Sequence changes in a minibinder against the phosphatase SixA

The starting design is a 65-residue, three-helix minibinder modelled against SixA, a phosphohistidine phosphatase from Alkalibacterium. All structures here are predictions, and every judgment about binding is computed from them rather than measured.

Target sequence: MTKEILFVRHGKAEDRSAGTSDANRQLTEKGKKEFRSFVSSVKKELESDKAVSVWTSPMERAKQTTEILSEQMNWPDAEEKEFIVKGDFKALMEDVKAAEPNTRIVCVGHKPIQGIWIKELTGNSYAFKKGGMALVRLNERDANQGELVWEDKPDS

Starting design: SLIREFYEKLGYFKYSREQLEEAEEEARENPEDWDEDDYEILNNFKEMVDELEEELEELEEEAEQ

Computed backbone of the complex, before any changes:
């Protein structure tokens, strides 16, 4: 029985505008539509018999991406985790190690942080597209190490 | 140093500097995949790594006395 981390980069967001904080930038309507379509196209690959825990960056664009994903997959409500936006790998791994043994962790976050984390876990570089997903299966004997076993991204 | 090795064991420095450099290179090679908020997040991560390295240097200097 192993833990998995499904890393998801948030979908396409609005351009930054004067007076609007980065934290409050939202997904575009096109970005929402594209992400919904993508999730539908990979729904079969995303189904699992593992328990699911959903973690999200507190940034609005990540939370909106997470809401779309969880609704379509019928996954639990997300928990907000500051380490996802800050890139704190130690904090990530502390929570991963505390999770139940047969759990898929869904982690919705940001470029470049999640690519950096995949390299820490697998030794392999990975460059996320917006809305893209990468599944890492963790080693049973060393949860600090894993293997990239699946990835996909929206076409457009 | 022993202090650096301890920090690496805790996960603070496991390849962070090398990976920051790789991310900067990927941004140069694929600028179309990066937008303004991606660069801002990279810069914030860089600041975090720099702060950890400064803290480590201070501890190493204290240990030399």
């Amino acid at each position: 029985m192993t833990k998995e981390i499904l890393f998801v980069r948030h979908g396409k967001a609005e351009d930054r505008s004067a007076g609007t904080s980065d934290a409050n930038r939202q997904l575009t309507e096109k970005g929402k539509k594209e992400f919904r379509s993508f999730v539908s196209s990979v729904k079969k690959e995303l189904e699992s018999d593992k328990a699911v825990s959903v973690w999200t960056s507190p940034m609005e664009r990540a939370k909106q991406t997470t809401e779309i994903l969880s609704e379509q997959m019928n996954w639990p409500d997300a928990e907000e985790k500051e380490f996802i936006v800050k890139g704190d790998f130690k904090a990530l791994m502390e929570d991963v190690k505390a999770a139940e043994p047969n759990t898929r962790i869904v982690c919705v976050g940001h470029k470049p942080i999640q690519g950096i984390w995949i390299k820490e876990l697998t030794g392999n570089s990975y460059a996320f597209k917006k809305g893209g997903m990468a599944l890492v299966r963790l080693n049973e004997r060393d949860a600090n190490q894993g293997e990239l076993v699946w990835e996909d991204k929206p076409d457009s | 140093s022993l202090i650096r090795e301890f920090y690496e064991k805790l996960g603070y420095f496991k390849y962070s500097r090398e990976q920051l450099e790789e991310a900067e290179e990927e941004a140069r090679e694929n600028p179309e995949d990066w937008d303004e908020d991606d660069y801002e997040i990279l810069n914030n991560f860089k600041e975090m790594v720099d702060e950890l390295e400064e803290e480590l240097e201070e501890l190493e200097e204290e240990a030399e006395q």

The binder lays W34, I41, L42 and F45 against a patch formed by target H110, K111, P112, I113 and I116. Nearby, its acidic side chains meet basic ones on the target: D38 pairs with R9, D37 with R25 and R61, E40 with R16, D33 with K129 and D35 with K130. Binder D37 and E40 also lie close to target D22. From the binder's second helix, E22 and E26 reach target K119 and K111. Binder Y15 and Q19 touch target E120, and Y12, in the first helix, rests on target K90.

Each step mutates the parent sequence, meaning the best design so far. Mutations always refer to binder positions.

1. Y12D and K14R together give a better predicted binder. Where the tyrosine leaned on target K90, the aspartate forms a salt bridge with it. The loop residue K14 only grazed target E120 and Q145, and R14 has no lasting contact. The new charge pair is a plausible source of the gain, but the mutations come together and the whole binder shifts, losing the bridge from its E26 to target K111 and gaining a hydrogen bond from its Y15 to target E120. Both mutations enter the parent sequence.

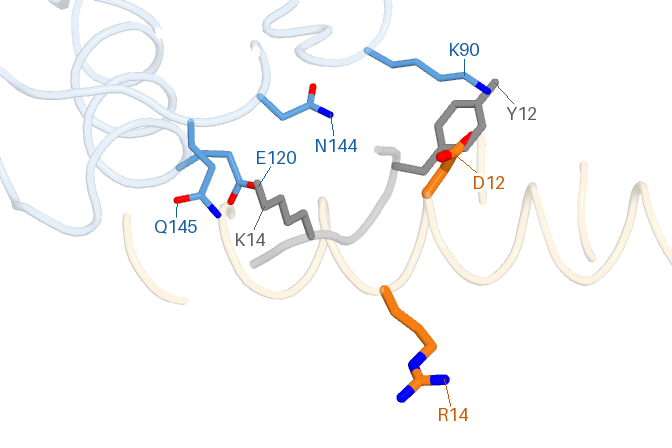
Y12D and K14R near target K90, E120 and Q145, with old side chains gray, new ones orange and target residues blue. These views use one predicted model apiece and draw its polar contacts as dashes; the text follows the consensus of the predictions, so the two can differ.

2. With E22W, D33Y and E40Q, the design is a poorer predicted binder. W22 lies against target K119 and E120 but cannot keep the salt bridge to K119, and Q40 likewise touches target R16 without pairing charges. Y33 rests on target A127, and its backbone hydrogen bond moves from target K111 to R9. The added packing probably fails to repay the two lost bridges, even though binder E26 regains its own. The parent sequence stays.

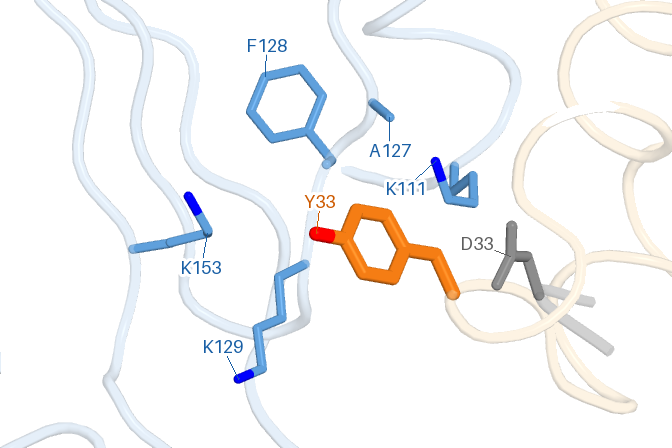
D33Y beside target K111, A127, F128 and K129.

3. D12T, D33L and E36R leave predicted binding about the same. T12 gives up the bridge to target K90, and R36 puts a positive charge beside target R16, formerly its position's salt-bridge partner. Meanwhile L33 settles against target A127 and K129, and the pose shifts so that binder R14 pairs with target D88 and binder Y15 reaches target G87. Gains and losses may simply cancel. None of these mutations is kept.

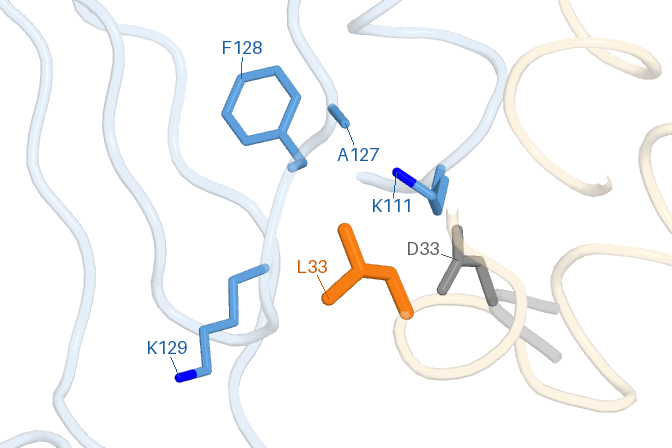
D33L among target K111, A127, F128 and K129.

4. The pair E36K and D38N makes a much poorer predicted binder. In the parent sequence, E36 bridges to target R16, while D38 bridges to target R9 and lies against K111. The variant cannot be placed reliably, so its contacts are unknown. Reversing one negative charge and removing another likely suits this arginine-rich surface badly, and both mutations are dropped.

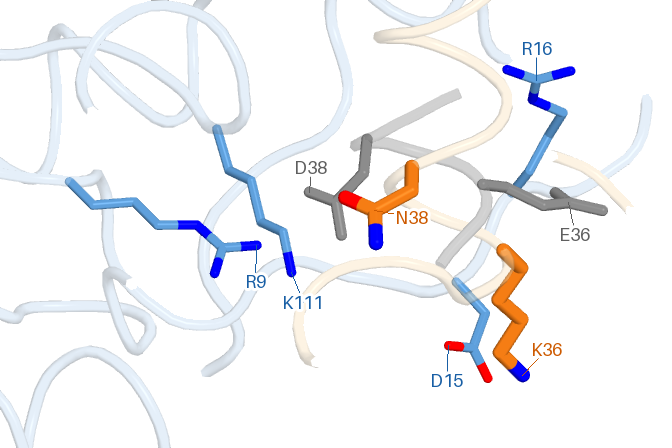
D38N and E36K overlaid on the parent's pose, with target R9, R16 and K111.

5. E36S, D37G and E40I yield a better predicted binder. Several salt bridges disappear: those from E36 and E40 to target R16, and those from D37 to target R25, R61 and K130. However, D37 and E40 also sat beside the negatively charged target D22. Now I40 packs against that residue, while the small S36 and G37 hardly reach the surface. Relief of charge repulsion may outweigh the lost bridges, though no mutation is tested alone. Elsewhere, binder E26 recovers target K111, and binder D33 makes a backbone hydrogen bond to target R9. All three mutations are carried forward.

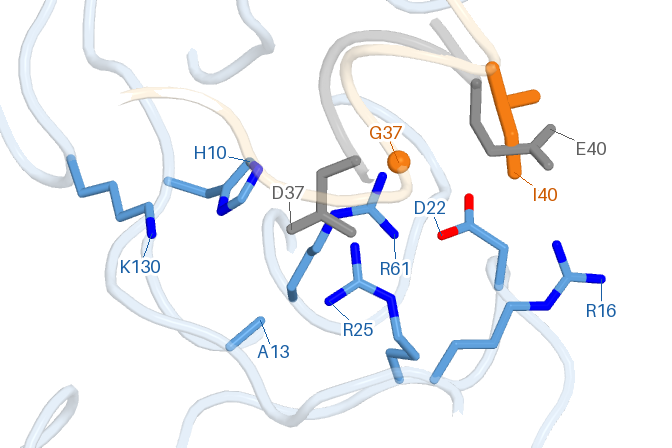
D37G and E40I facing target R16, D22, R25, R61 and K130.

6. Introducing E22K, E26K and L42E produces a far poorer predicted binder. The two glutamates paired with target K119 and K111, and L42 covered target P112. No dependable pose emerges for the variant. Presumably the new lysines repel the target's lysines, while E42 brings a charge onto a nonpolar proline ring that cannot compensate for it. The parent sequence is unchanged.

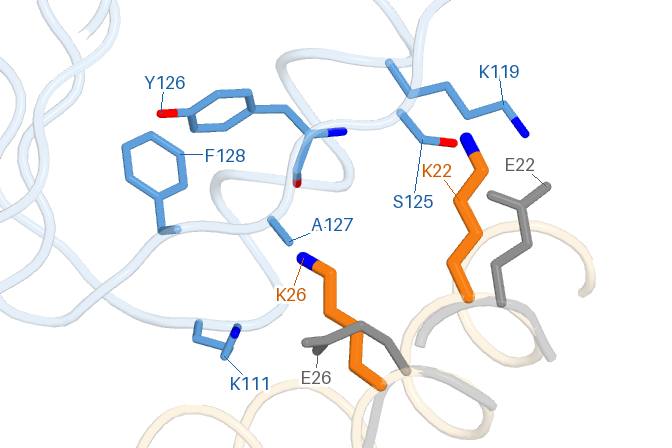
E22K and E26K superimposed on the parent's pose, near target K111, K119 and A127.

7. The variant carrying Q19N and D38P is a much poorer predicted binder. Q19 lay against target I116 and D38 paired with target R9, but the model no longer settles on a placement. Asparagine has a shorter reach than glutamine. Proline removes the charge and, lacking a backbone NH, may also disturb the third helix. Neither mutation is retained.

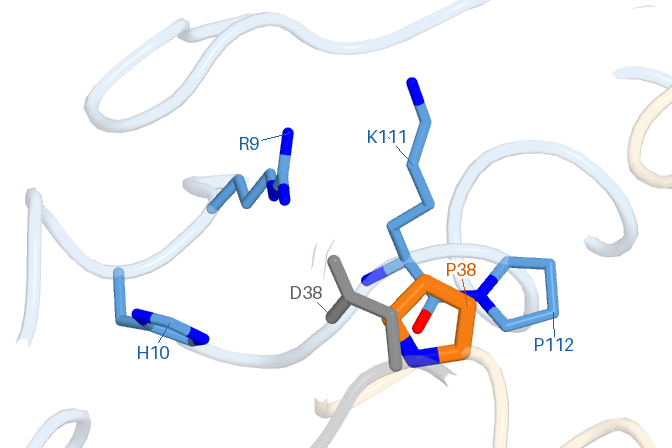
D38P set onto the parent's pose beside target R9, H10, K111 and P112.

8. After F13Y and E53M, the design is neither a better nor a poorer predicted binder to any clear degree. Neither position holds a steady contact with the target before or after, which fits the neutral result. A hydrogen bond from binder Y15 to the backbone of target E120 is lost at little apparent cost. The parent sequence stands.

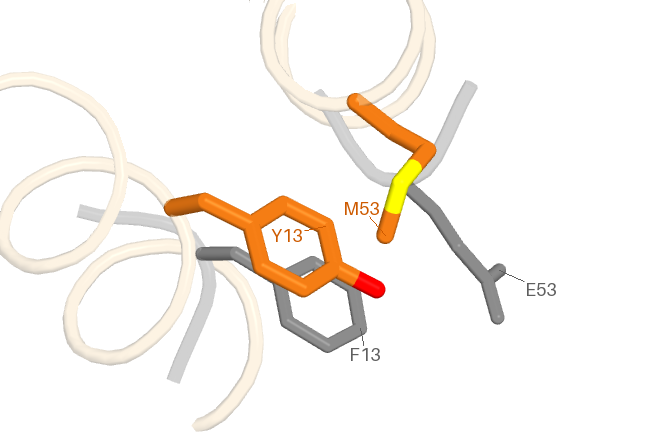
F13Y and E53M, with no target residue near enough to draw.

9. D35P with F45Y gives a far poorer predicted binder. In the parent sequence, D35 bridges from the loop to target R25, and F45 presses on target I116. The variant has no trustworthy pose. Proline removes a charge and restricts the loop, while tyrosine adds a hydroxyl at a hydrophobic contact, so either could be responsible. Both are discarded.

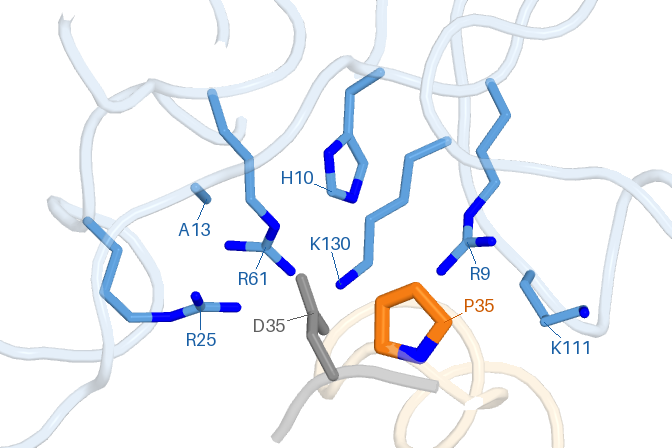
D35P overlaid on the parent's pose, with target R9, R25, R61 and K130.

10. Combining R14L and A23L makes a better predicted binder. A23 touched only target P112, whereas the longer leucine spans P112 and I116. Position 14 has no steady contact at this step with either side chain. Fuller coverage of the hydrophobic patch is the likeliest explanation, although removing a positive charge may also help. Binder L42 loses touch with target P112, and binder Y15 loosens from target E120. Both leucines join the parent sequence.

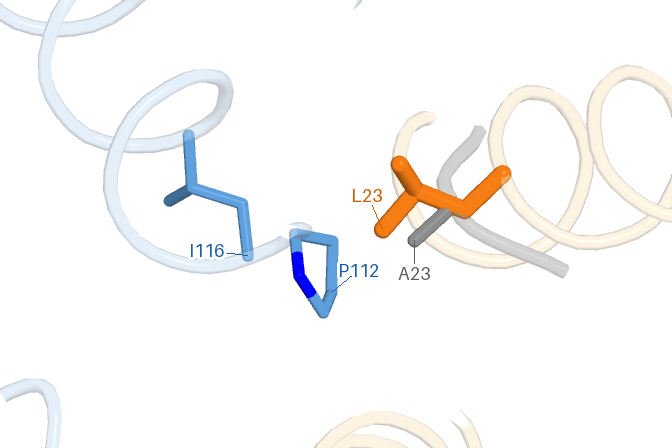
A23L next to target P112 and I116.

11. W34D, D38E and I41D turn the design into a much poorer predicted binder. W34 lay over target K111 and P112, and I41 fitted against target H110, P112 and I113. With no reliable placement to inspect, the natural inference is that small, charged aspartates cannot replace this nonpolar packing. D38E keeps the charge that paired with target R9 but lengthens the side chain, and its own effect cannot be separated. The parent sequence is kept.

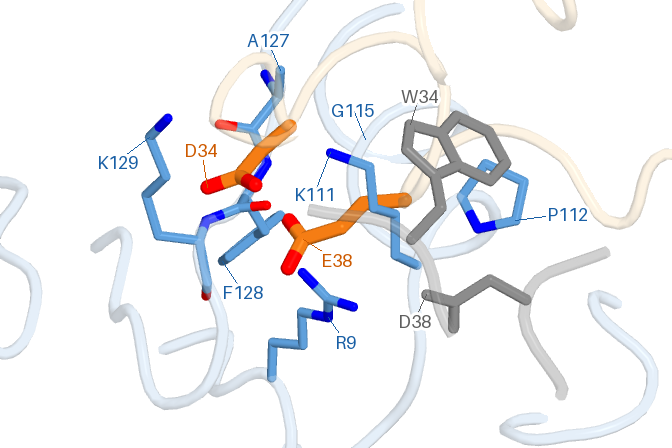
D38E and W34D placed on the parent's pose, near target R9, K111, P112 and K129.

12. G37A and F45Q also result in a far poorer predicted binder. G37 only skimmed target D22, R25 and R61, while F45 packed against target I116. The variant's position is uncertain. Glutamine probably makes a weak substitute for an aromatic ring on a hydrophobic surface, though the added methyl at position 37 could also crowd the target. Neither mutation goes forward.

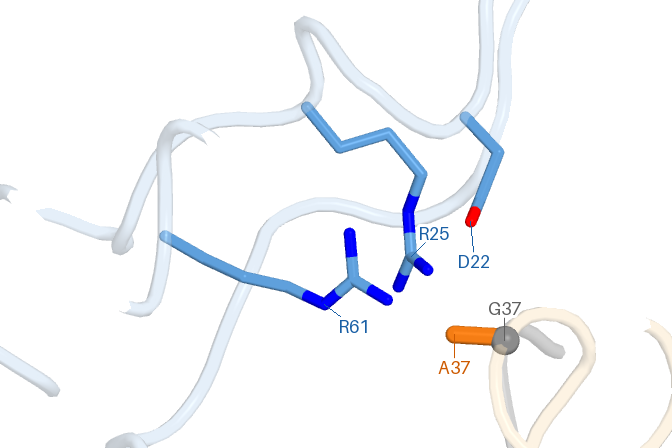
G37A with target D22, R25 and R61.

13. With D33W, D35Y and D38N, the design becomes a much poorer predicted binder. These aspartates formed salt bridges with target K129, R25 and R9, respectively. The replacements are all neutral, two are bulky, and no convincing pose remains. Unlike the acids removed in step 5, at least one of these appears hard to spare, although the large rings may themselves fit badly. The parent sequence keeps all three aspartates.

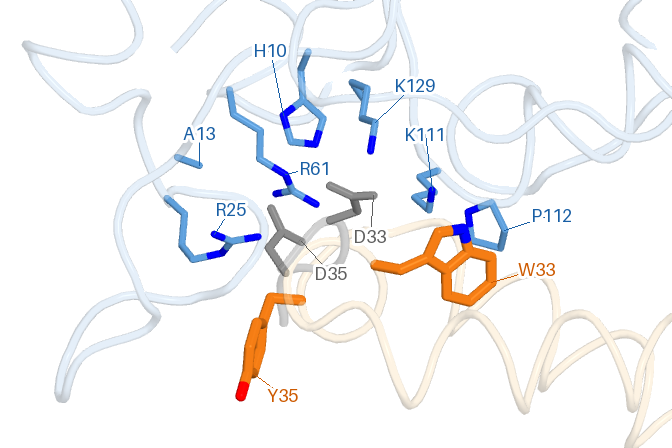
D35Y and D33W superimposed on the parent's pose, among target R25, R61, K111 and K129.

14. The set W34I, S36D and I40M yields a far poorer predicted binder. Its contacts cannot be assigned with confidence. Isoleucine offers less surface than the tryptophan that covered target K111 and P112. D36 returns a negative charge to the neighbourhood of target D22, and M40 replaces the isoleucine that packed on that residue. Loss of W34 is a reasonable suspect, as in step 11, but neither step isolates it. These mutations are set aside.

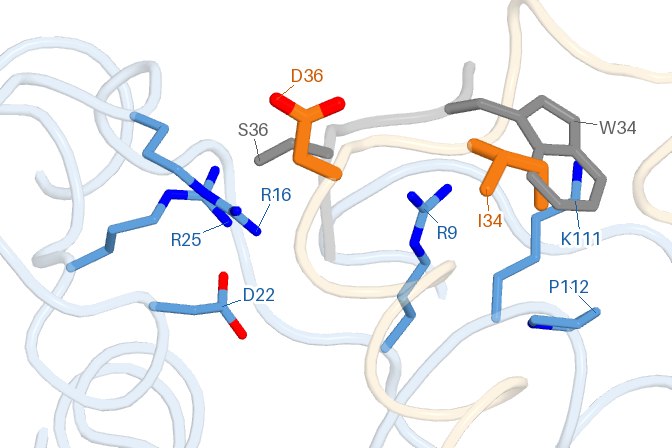
W34I and S36D near target R16, D22, R25, K111 and P112.

15. S36W, D38W and I40R make a much poorer predicted binder. Large rings replace both a serine that barely reached the target and the aspartate paired with target R9. R40 could in principle pair with target D22, which I40 touched, but it would also approach the target's arginines. The model finds no secure pose, so crowding and charge mismatch remain inferences. The parent sequence does not change.

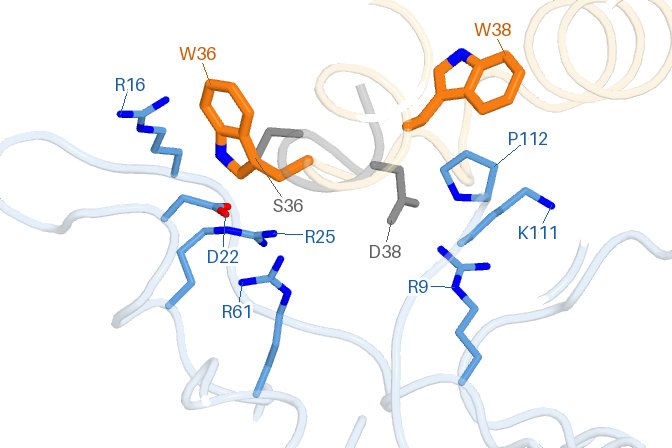
D38W and S36W laid over the parent's pose, with target R9, R16, D22, R25 and K111.

16. F6I, F13Y and Y15L give a better predicted binder. F13 had no steady contact, but Y13 lies against target K86, G87 and D88. Its neighbour D12 now packs on target K90 and forms backbone-to-backbone hydrogen bonds with target F89 and K90. Position 6 stays off the target, and L15 loses the faint contact Y15 had with target K119 and E120. Because F13Y brought no contact or gain in step 8, its new role seems to depend on context, perhaps I6, L15 or the leucines from step 10. All three mutations are kept.

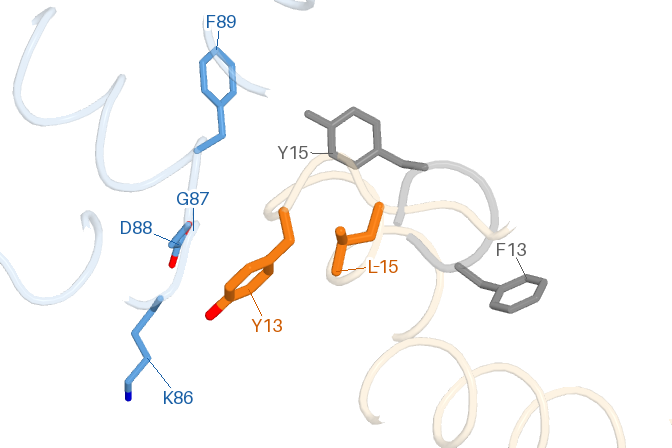
F13Y and Y15L near target K86, G87, D88 and F89, with the previous binder laid onto the new pose.

The design from step 16 is the best overall. It is a far better predicted binder than the starting design, and its interface is modelled with confidence. It carries F6I, Y12D, F13Y, K14L (by way of arginine), Y15L, A23L, E36S, D37G and E40I.

Final design: SLIREIYEKLGDYLLSREQLEELEEEARENPEDWDSGDYIILNNFKEMVDELEEELEELEEEAEQ

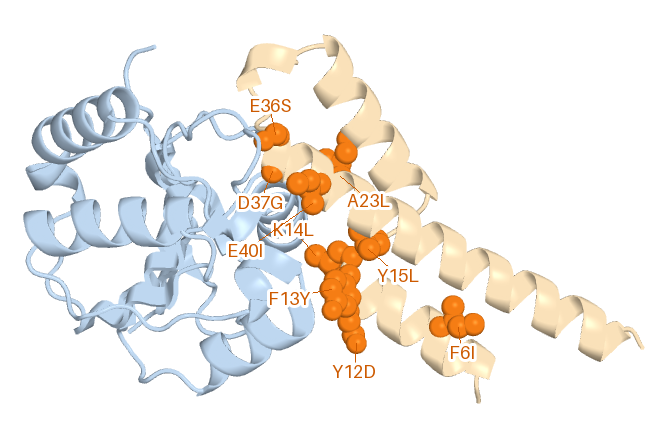
The final complex, with the target pale blue, the binder pale orange and side chains that differ from the start shown as orange spheres.

Since every step changes several residues, the preferences at single positions are inferred. The predictions favor a hydrophobic centre over target H110 to I116: a broad aromatic side chain at binder 34, isoleucine at 41, phenylalanine at 45 and leucine at 23, with Q19 alongside. In the final model this surface extends to binder L14, now packed against target F89, I116 and E120, and to binder Y13 and the backbone of D12, which engage target K86 to K90.

Around that centre, the predictions favor acids matched to particular basic residues: binder D38 to target R9, D35 to R25, D33 to K129, E22 to K119 and E26 to K111. More negative charge is not always better, however. Near target D22, they prefer small neutral residues at binder 36 and 37 and a nonpolar one at 40. They disfavor combinations that put lysines opposite the target's lysines, add polarity to the hydrophobic centre, replace W34 or D38, or introduce proline or bulky rings at binder positions 35 and 38.